The starting design was a 79-residue minibinder of two helices, modelled against a largely hydrophobic, helical surface of a TspO/MBR related protein from Staphylococcaceae.

Target sequence: MKPIIQFVFHLVTPLILGKAVGKLSTKSAPRQYKKLKQPPFAPPRKIFAPMWTFLYLTMGLAHALVKRKGDRKASRLFKVHLMINYTWSFLFFRLRKRQLALVNSIMIWVTMYAVLVKFFKVSRLAGIILLPYTLWTTFAAYLTLGSWYLNRAK

Starting binder sequence: SKEEVQRKINEFVKSHFEFERKIEKKMFNFLQEIKKQGLSDEEQDEKIKAFAKEMFKEIMKQMIKEVKMTIEIIKLMLQ

The predicted pose of the binder on its target:
Amino acid sequence: MKPIIQFVFHLVTPLILGKAVGKLSTKSAPRQYKKLKQPPFAPPRKIFAPMWTFLYLTMGLAHALVKRKGDRKASRLFKVHLMINYTWSFLFFRLRKRQLALVNSIMIWVTMYAVLVKFFKVSRLAGIILLPYTLWTTFAAYLTLGSWYLNRAK
Amino acid sequence: SKEEVQRKINEFVKSHFEFERKIEKKMFNFLQEIKKQGLSDEEQDEKIKAFAKEMFKEIMKQMIKEVKMTIEIIKLMLQ
């Protein structure tokens, strides 16, 4: 009973916090969005929210499995990564800082692979559950870098 | 069995990183191609948007495949 409650808590917490950060990052900036050019690679809005719901749930599941194994170092690294991930939403939607968004995307990518290595060592299942999320972080990092490179004269 | 689970995990990891290498190569080649064409900013943005849409579709297909593989592995582990 108590272990399953703790498991569910870790499973859903990343999604709940992600939704809150998403709301805060867009709440007071809608007029600024009308005046800003969107990044060339921005995913369609209809897919963005369901995709991140799925990704946060997979991250929560993988972390819940690692927490059951009791590894504090892997769990701490995941939490640091998650905070960096939430910062991206704020930088991307609210502040429109190209260089900061690039740095943040690289930090997400690097810390994600550090988490991946740790999770595989603790639980192979947790590691493979994270692999779909790494596809997105890799794609986002390369597109952000590419967009920056092609537009750096601006 | 443990051996079957391990084999499926190895197949999954191989599929994942082969796909990542494919995507990285496509993105690198696209960026080099677009740089050489000397396009206006507007033409460049349109080509990048089209390329990103195609790459997004490919990534979604692979994510779905990896979810299905994860479910299969979980079922084997629970047997």

The binder's first helix ran from target Arg124 to Leu150, with hydrogen bonds midway to target Tyr113, Thr134 and Tyr142. The second ran back past target Pro40, Phe41, Phe139 and Met51 to Leu125. All structures and binding effects described here, however plausible, were computed rather than measured.

## Variant 1: position 24

The first mutation put aspartate in place of binder Glu24, which lay against target Tyr142 and hydrogen-bonded to it. It was predicted to be damaging, and the starting design remained the running best. No reliable binding pose emerged. Aspartate keeps the charge but is one carbon shorter, so it may have lacked the reach.

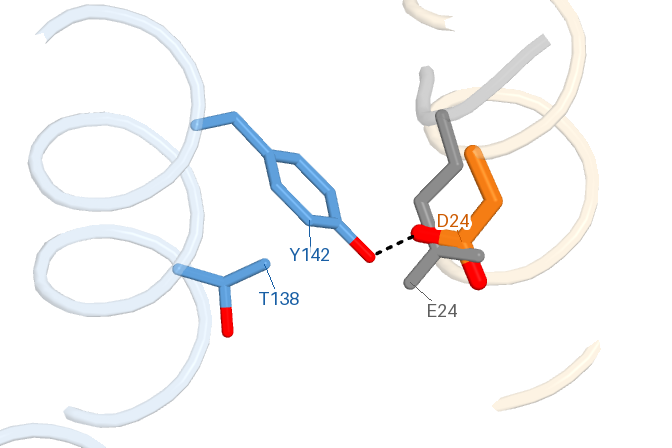
Aspartate in place of Glu24 near target Thr138 and Tyr142, with the old side chain gray, the new one orange and target residues blue. Here and below, any dashes link polar atoms that lie close in one sampled model; the text goes by what most predictions agree on, which may be fewer bonds.

## Variant 2: positions 32 and 48

This variant combined isoleucine in place of Gln32, which had no consistent target contact, with valine in place of Ile48, which rested on target Pro40. The pair was predicted to be advantageous and was carried forward. Ile32 found no regular partner either, and Val48 only grazed target Leu150, while binder Met63 traded target Leu135 for Pro132. These contacts did not explain the gain, and neither mutation was tested alone.

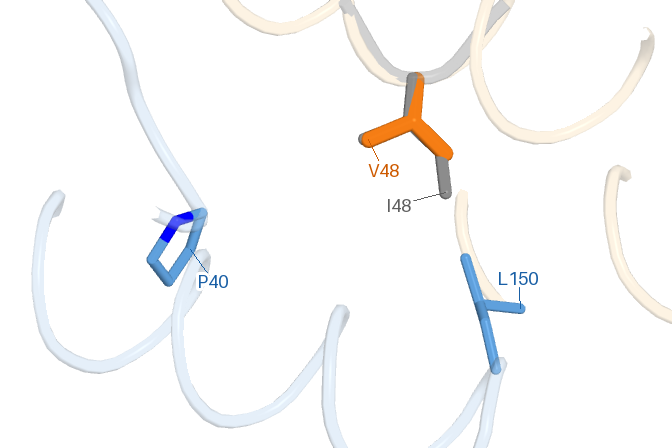
Valine in place of Ile48, with target Pro40 and Leu150.

## Variant 3: position 6

Early in the first helix, tryptophan in place of Gln6 replaced a hydrogen-bond partner of target Arg124. Predicted to be severely damaging, it was dropped. The binder could not be placed with confidence, perhaps because the bulky ring cannot accept arginine's hydrogen bond as an amide does.

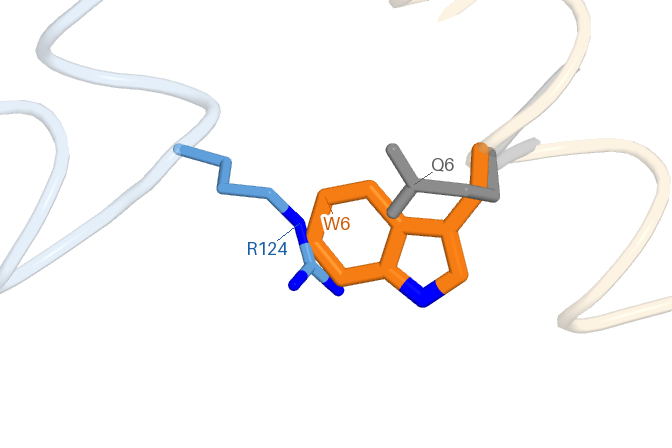
Tryptophan in place of Gln6, laid onto the earlier design's pose beside target Arg124.

## Variant 4: position 34

Valine in place of Ile34 shortened a first-helix side chain that touched target Leu150. The mutation was predicted to be advantageous and joined the running best. Val34 kept that contact, and binder Met63 regained target Leu135. The smaller residue may have let the helices settle more comfortably.

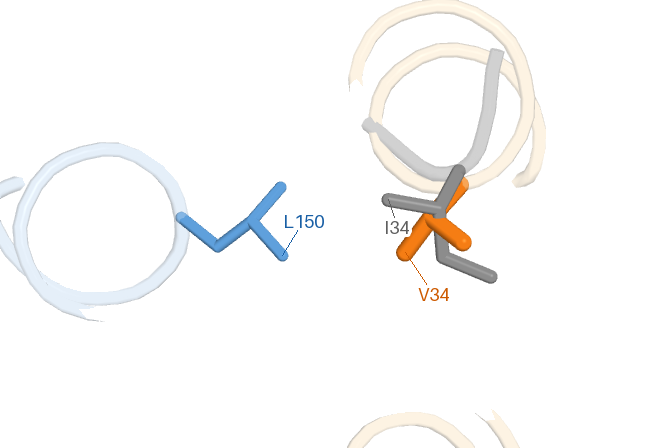
Valine in place of Ile34, beside target Leu150.

## Variant 5: position 20

Next came methionine in place of Glu20, which hydrogen-bonded to target Tyr113 and Thr134 from the middle of the first helix. This was predicted to be strongly damaging and was not kept. The pose became uncertain, suggesting that this version of the binder relied on those bonds to align itself.

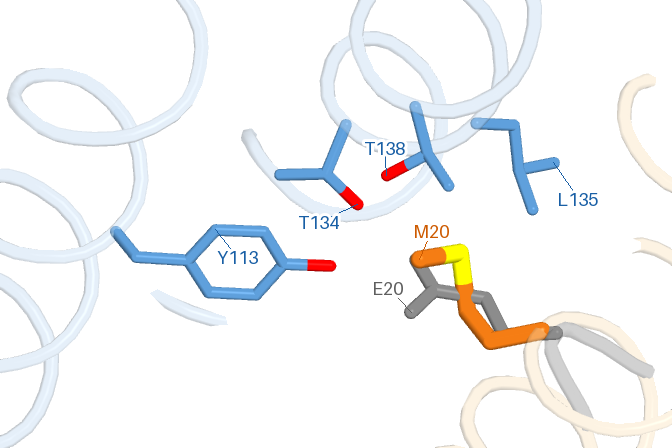
Methionine in place of Glu20, overlaid on the earlier pose with target Tyr113, Thr134, Leu135 and Thr138.

## Variant 6: position 16

Isoleucine went in place of His16, which lay against target Leu131 and Leu135 and hydrogen-bonded to Thr134. The running best stood, as the mutation was predicted to be highly damaging. There was no dependable pose to inspect, but isoleucine probably could not replace a flat ring that both packed and made a polar bond.

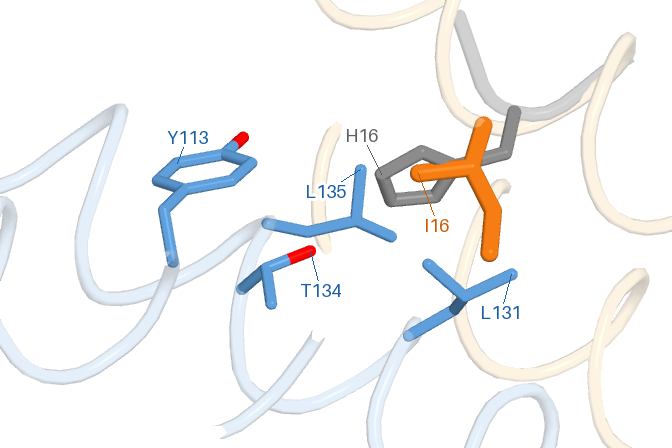
Isoleucine in place of His16, overlaid on the earlier pose with target Tyr113, Leu131, Thr134 and Leu135.

## Variant 7: positions 44 and 73

The second helix received tyrosine in place of Gln44 and glutamate in place of Ile73. Gln44 had touched target Leu150 and hydrogen-bonded to Asn151 and Lys154, while Ile73 had rested on target Ile128. Together the mutations were predicted to be severely damaging, and both were discarded. No convincing pose resulted. Lost hydrogen bonds, a charge beside a hydrophobic residue, or both could have been responsible.

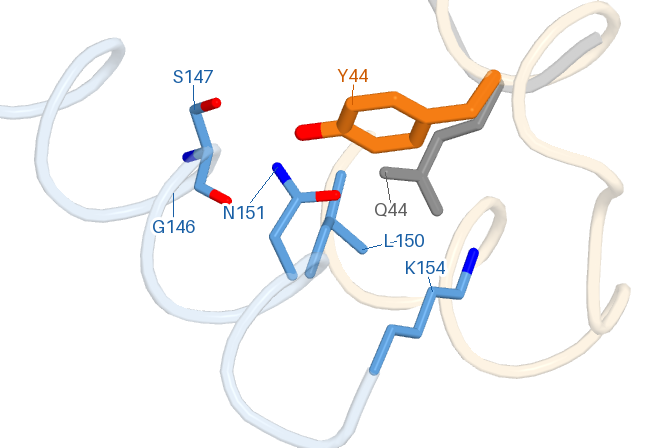
Tyrosine in place of Gln44, laid onto the earlier pose near target Leu150, Asn151 and Lys154.

## Variant 8: position 44

Methionine in place of Gln44 changed the same neighbor of target Leu150, Asn151 and Lys154. It was predicted to be damaging and was set aside. Met44 still met Leu150 but made neither hydrogen bond, and binder Lys35 lost its own contact with Leu150. Packing alone apparently did not make up for the amide.

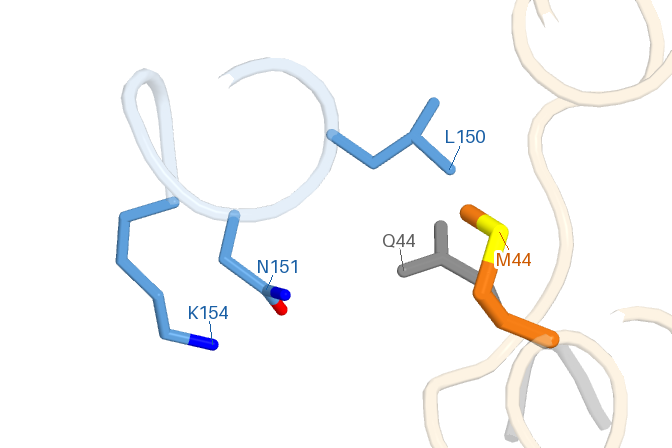
Methionine in place of Gln44, with target Leu150, Asn151 and Lys154.

## Variant 9: position 63

This variant had leucine in place of Met63, a second-helix residue nestled among target Phe54, Leu55 and Leu135. Although conservative, the mutation was predicted to be strongly damaging and was rejected. The binder's placement was unresolved. Branched leucine may have fitted poorly where slender, flexible methionine could adapt.

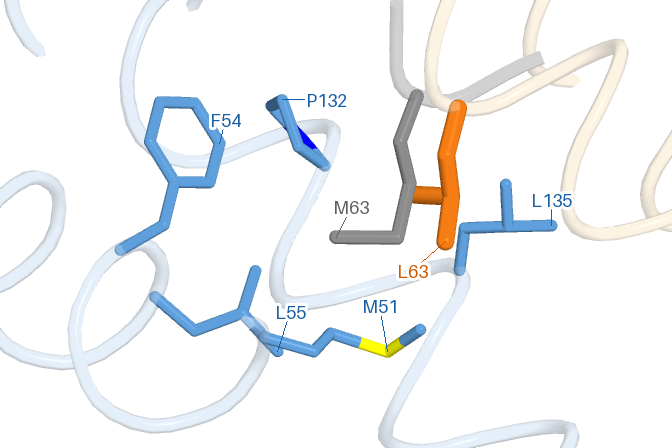
Leucine in place of Met63, among target Met51, Phe54, Leu55, Pro132 and Leu135.

## Variant 10: position 20

Phenylalanine in place of Glu20 put an aromatic ring at the site that hydrogen-bonded to target Tyr113 and Thr134. It was predicted to be very damaging, leaving the running best unchanged. As with methionine, no trustworthy pose appeared, again suggesting that the design at this stage needed those polar contacts.

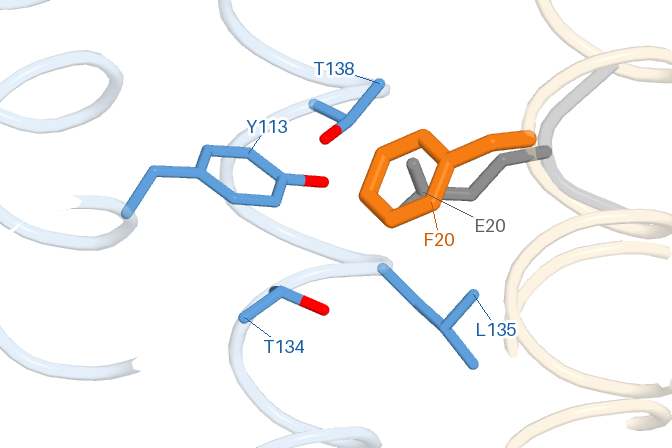
Phenylalanine in place of Glu20, overlaid on the earlier pose with target Tyr113, Thr134, Leu135 and Thr138.

## Variant 11: position 44

Serine in place of Gln44 offered a small polar group where glutamine had reached target Leu150, Asn151 and Lys154. Predicted to be severely damaging, it went no further. The pose was uncertain. Serine was probably too short for either the packing or the hydrogen bonds, whereas methionine had at least preserved the packing.

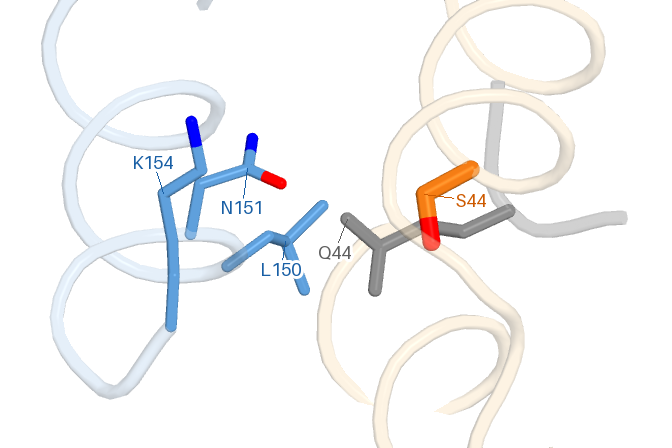
Serine in place of Gln44, with target Leu150, Asn151 and Lys154.

## Variant 12: position 52

Aspartate in place of Ala52 brought a charge to a second-helix site touching target Phe41 and Leu143. It was predicted to be highly advantageous, and the variant became the running best.

Asp52 kept both contacts and also met target Tyr142, hydrogen-bonding to it. Binder Glu20 gained contact with target Leu135 and a hydrogen bond to Thr138, while binder Glu24 shifted its packing from Tyr142 to Thr138. Binder Met27 lost target Leu143, and binder Asp41 lost its salt bridge to target Lys154. The new bond to the tyrosine plausibly anchored the second helix well enough to outweigh these losses.

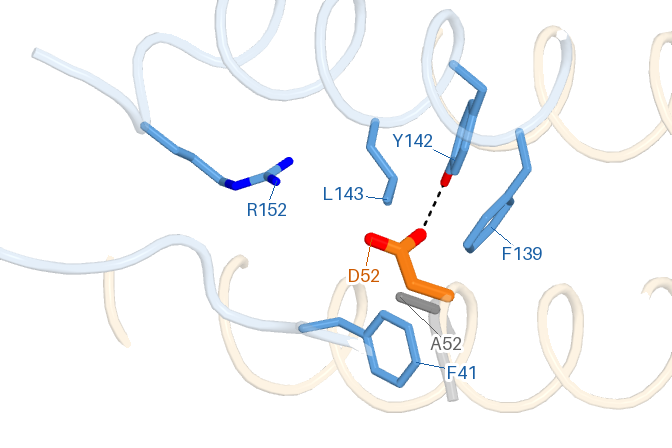
Aspartate in place of Ala52, with target Phe41, Phe139, Tyr142, Leu143 and Arg152.

## Variant 13: positions 13 and 52

Tryptophan in place of Val13, which touched target Phe120, came with isoleucine in place of Asp52, the partner of target Phe41, Tyr142 and Leu143. The combination was predicted to be strongly damaging and was not retained. It yielded no reliable pose. Losing the bond to Tyr142 was a plausible cause, but so was crowding by tryptophan.

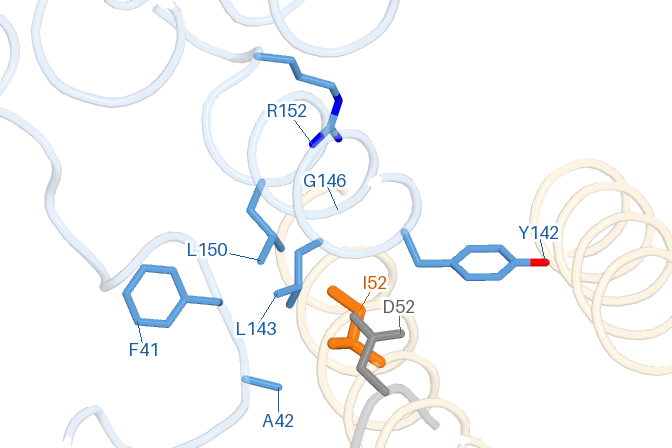
Isoleucine in place of Asp52, near target Phe41, Tyr142 and Leu143.

## Variant 14: position 20

Methionine in place of Glu20 was tried again, now that the glutamate hydrogen-bonded to target Tyr113, Thr134 and Thr138 and touched Leu135. This time it was predicted to be tolerated, with no real change, and Glu20 stayed. Met20 lay against Thr134, Leu135 and Thr138 without hydrogen bonds. Only Asp52 distinguished this binder from variant 5, so its anchoring may have made the bonds at position 20 dispensable.

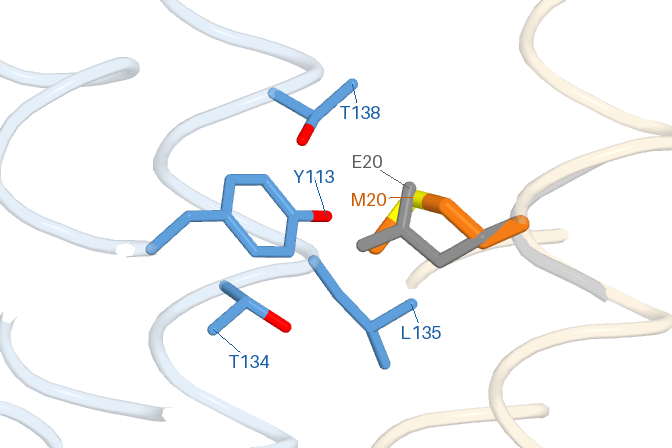
Methionine in place of Glu20, with target Tyr113, Thr134, Leu135 and Thr138.

## Variant 15: position 12

Leucine went in place of Phe12, which sat on target Ile128 and Leu131. The mutation was predicted to be tolerated but neutral, so it was not adopted. Leu12 reached the same residues, suggesting that hydrophobic contact mattered more here than an aromatic ring.

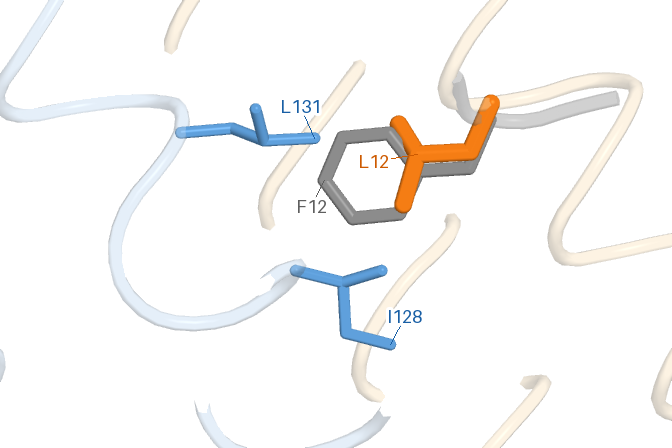
Leucine in place of Phe12, beside target Ile128 and Leu131.

## Variant 16: positions 12 and 69

Leucine in place of Phe12, the neighbor of target Ile128 and Leu131, was paired with arginine in place of Met69, which had no lasting target contact. Predicted to be tolerated, the pair roughly matched the running best without replacing it. Leu12 kept both contacts, and Arg69 formed no steady ones. Binder Val67 gained target Pro132 and binder Thr70 gained target Ile128, apparently to little effect.

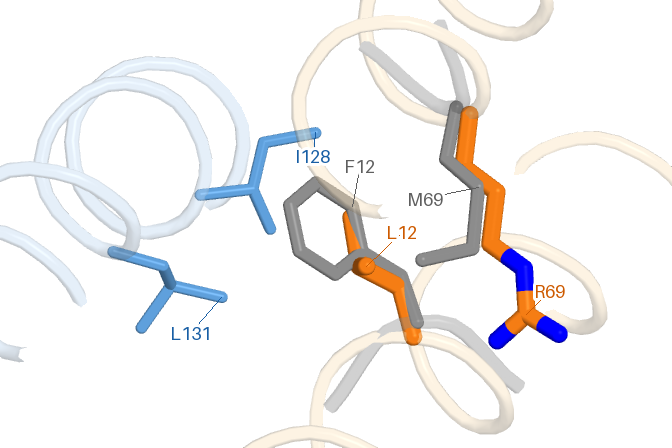
Leucine in place of Phe12 and arginine in place of Met69, with target Ile128 and Leu131.

## The best design

Variant 12 was the best overall, carrying isoleucine in place of Gln32, valine in place of both Ile34 and Ile48, and aspartate in place of Ala52. Together these were predicted to be highly advantageous over the start, with a confidently modelled interface.

Final binder sequence: SKEEVQRKINEFVKSHFEFERKIEKKMFNFLIEVKKQGLSDEEQDEKVKAFDKEMFKEIMKQMIKEVKMTIEIIKLMLQ

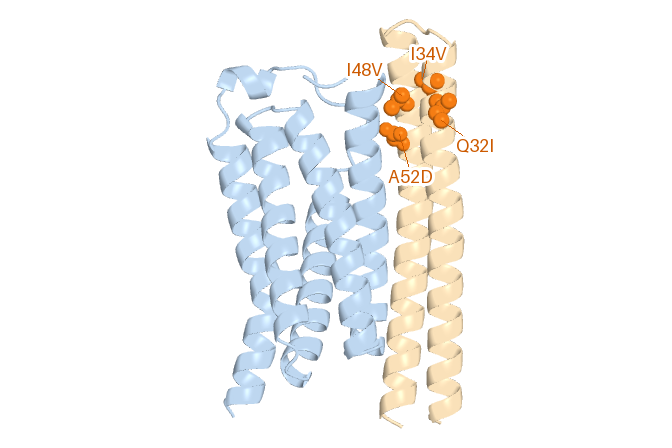
The final complex, with the target pale blue, the binder pale orange and side chains that differ from the start as orange spheres.

## What this target wants

The predictions favored broad hydrophobic contact held in register by hydrogen bonds. Binder Leu31, Phe56, Ile59 and Met63 supplied much of the packing, with methionine preferred to leucine at 63. Valine suited position 34, and either phenylalanine or leucine served at 12.

Among the binder's polar residues, the predictions favored aspartate at 52 facing target Tyr142, histidine at 16 facing target Thr134, glutamine at 6 and 44, and glutamate at 20 and 24. They argued against shortening 24 or 44, placing tryptophan at 6, or making 16 or 44 nonpolar. Methionine at 20 was tolerated only alongside Asp52, so the other preferences found before that mutation may also depend on the rest of the interface.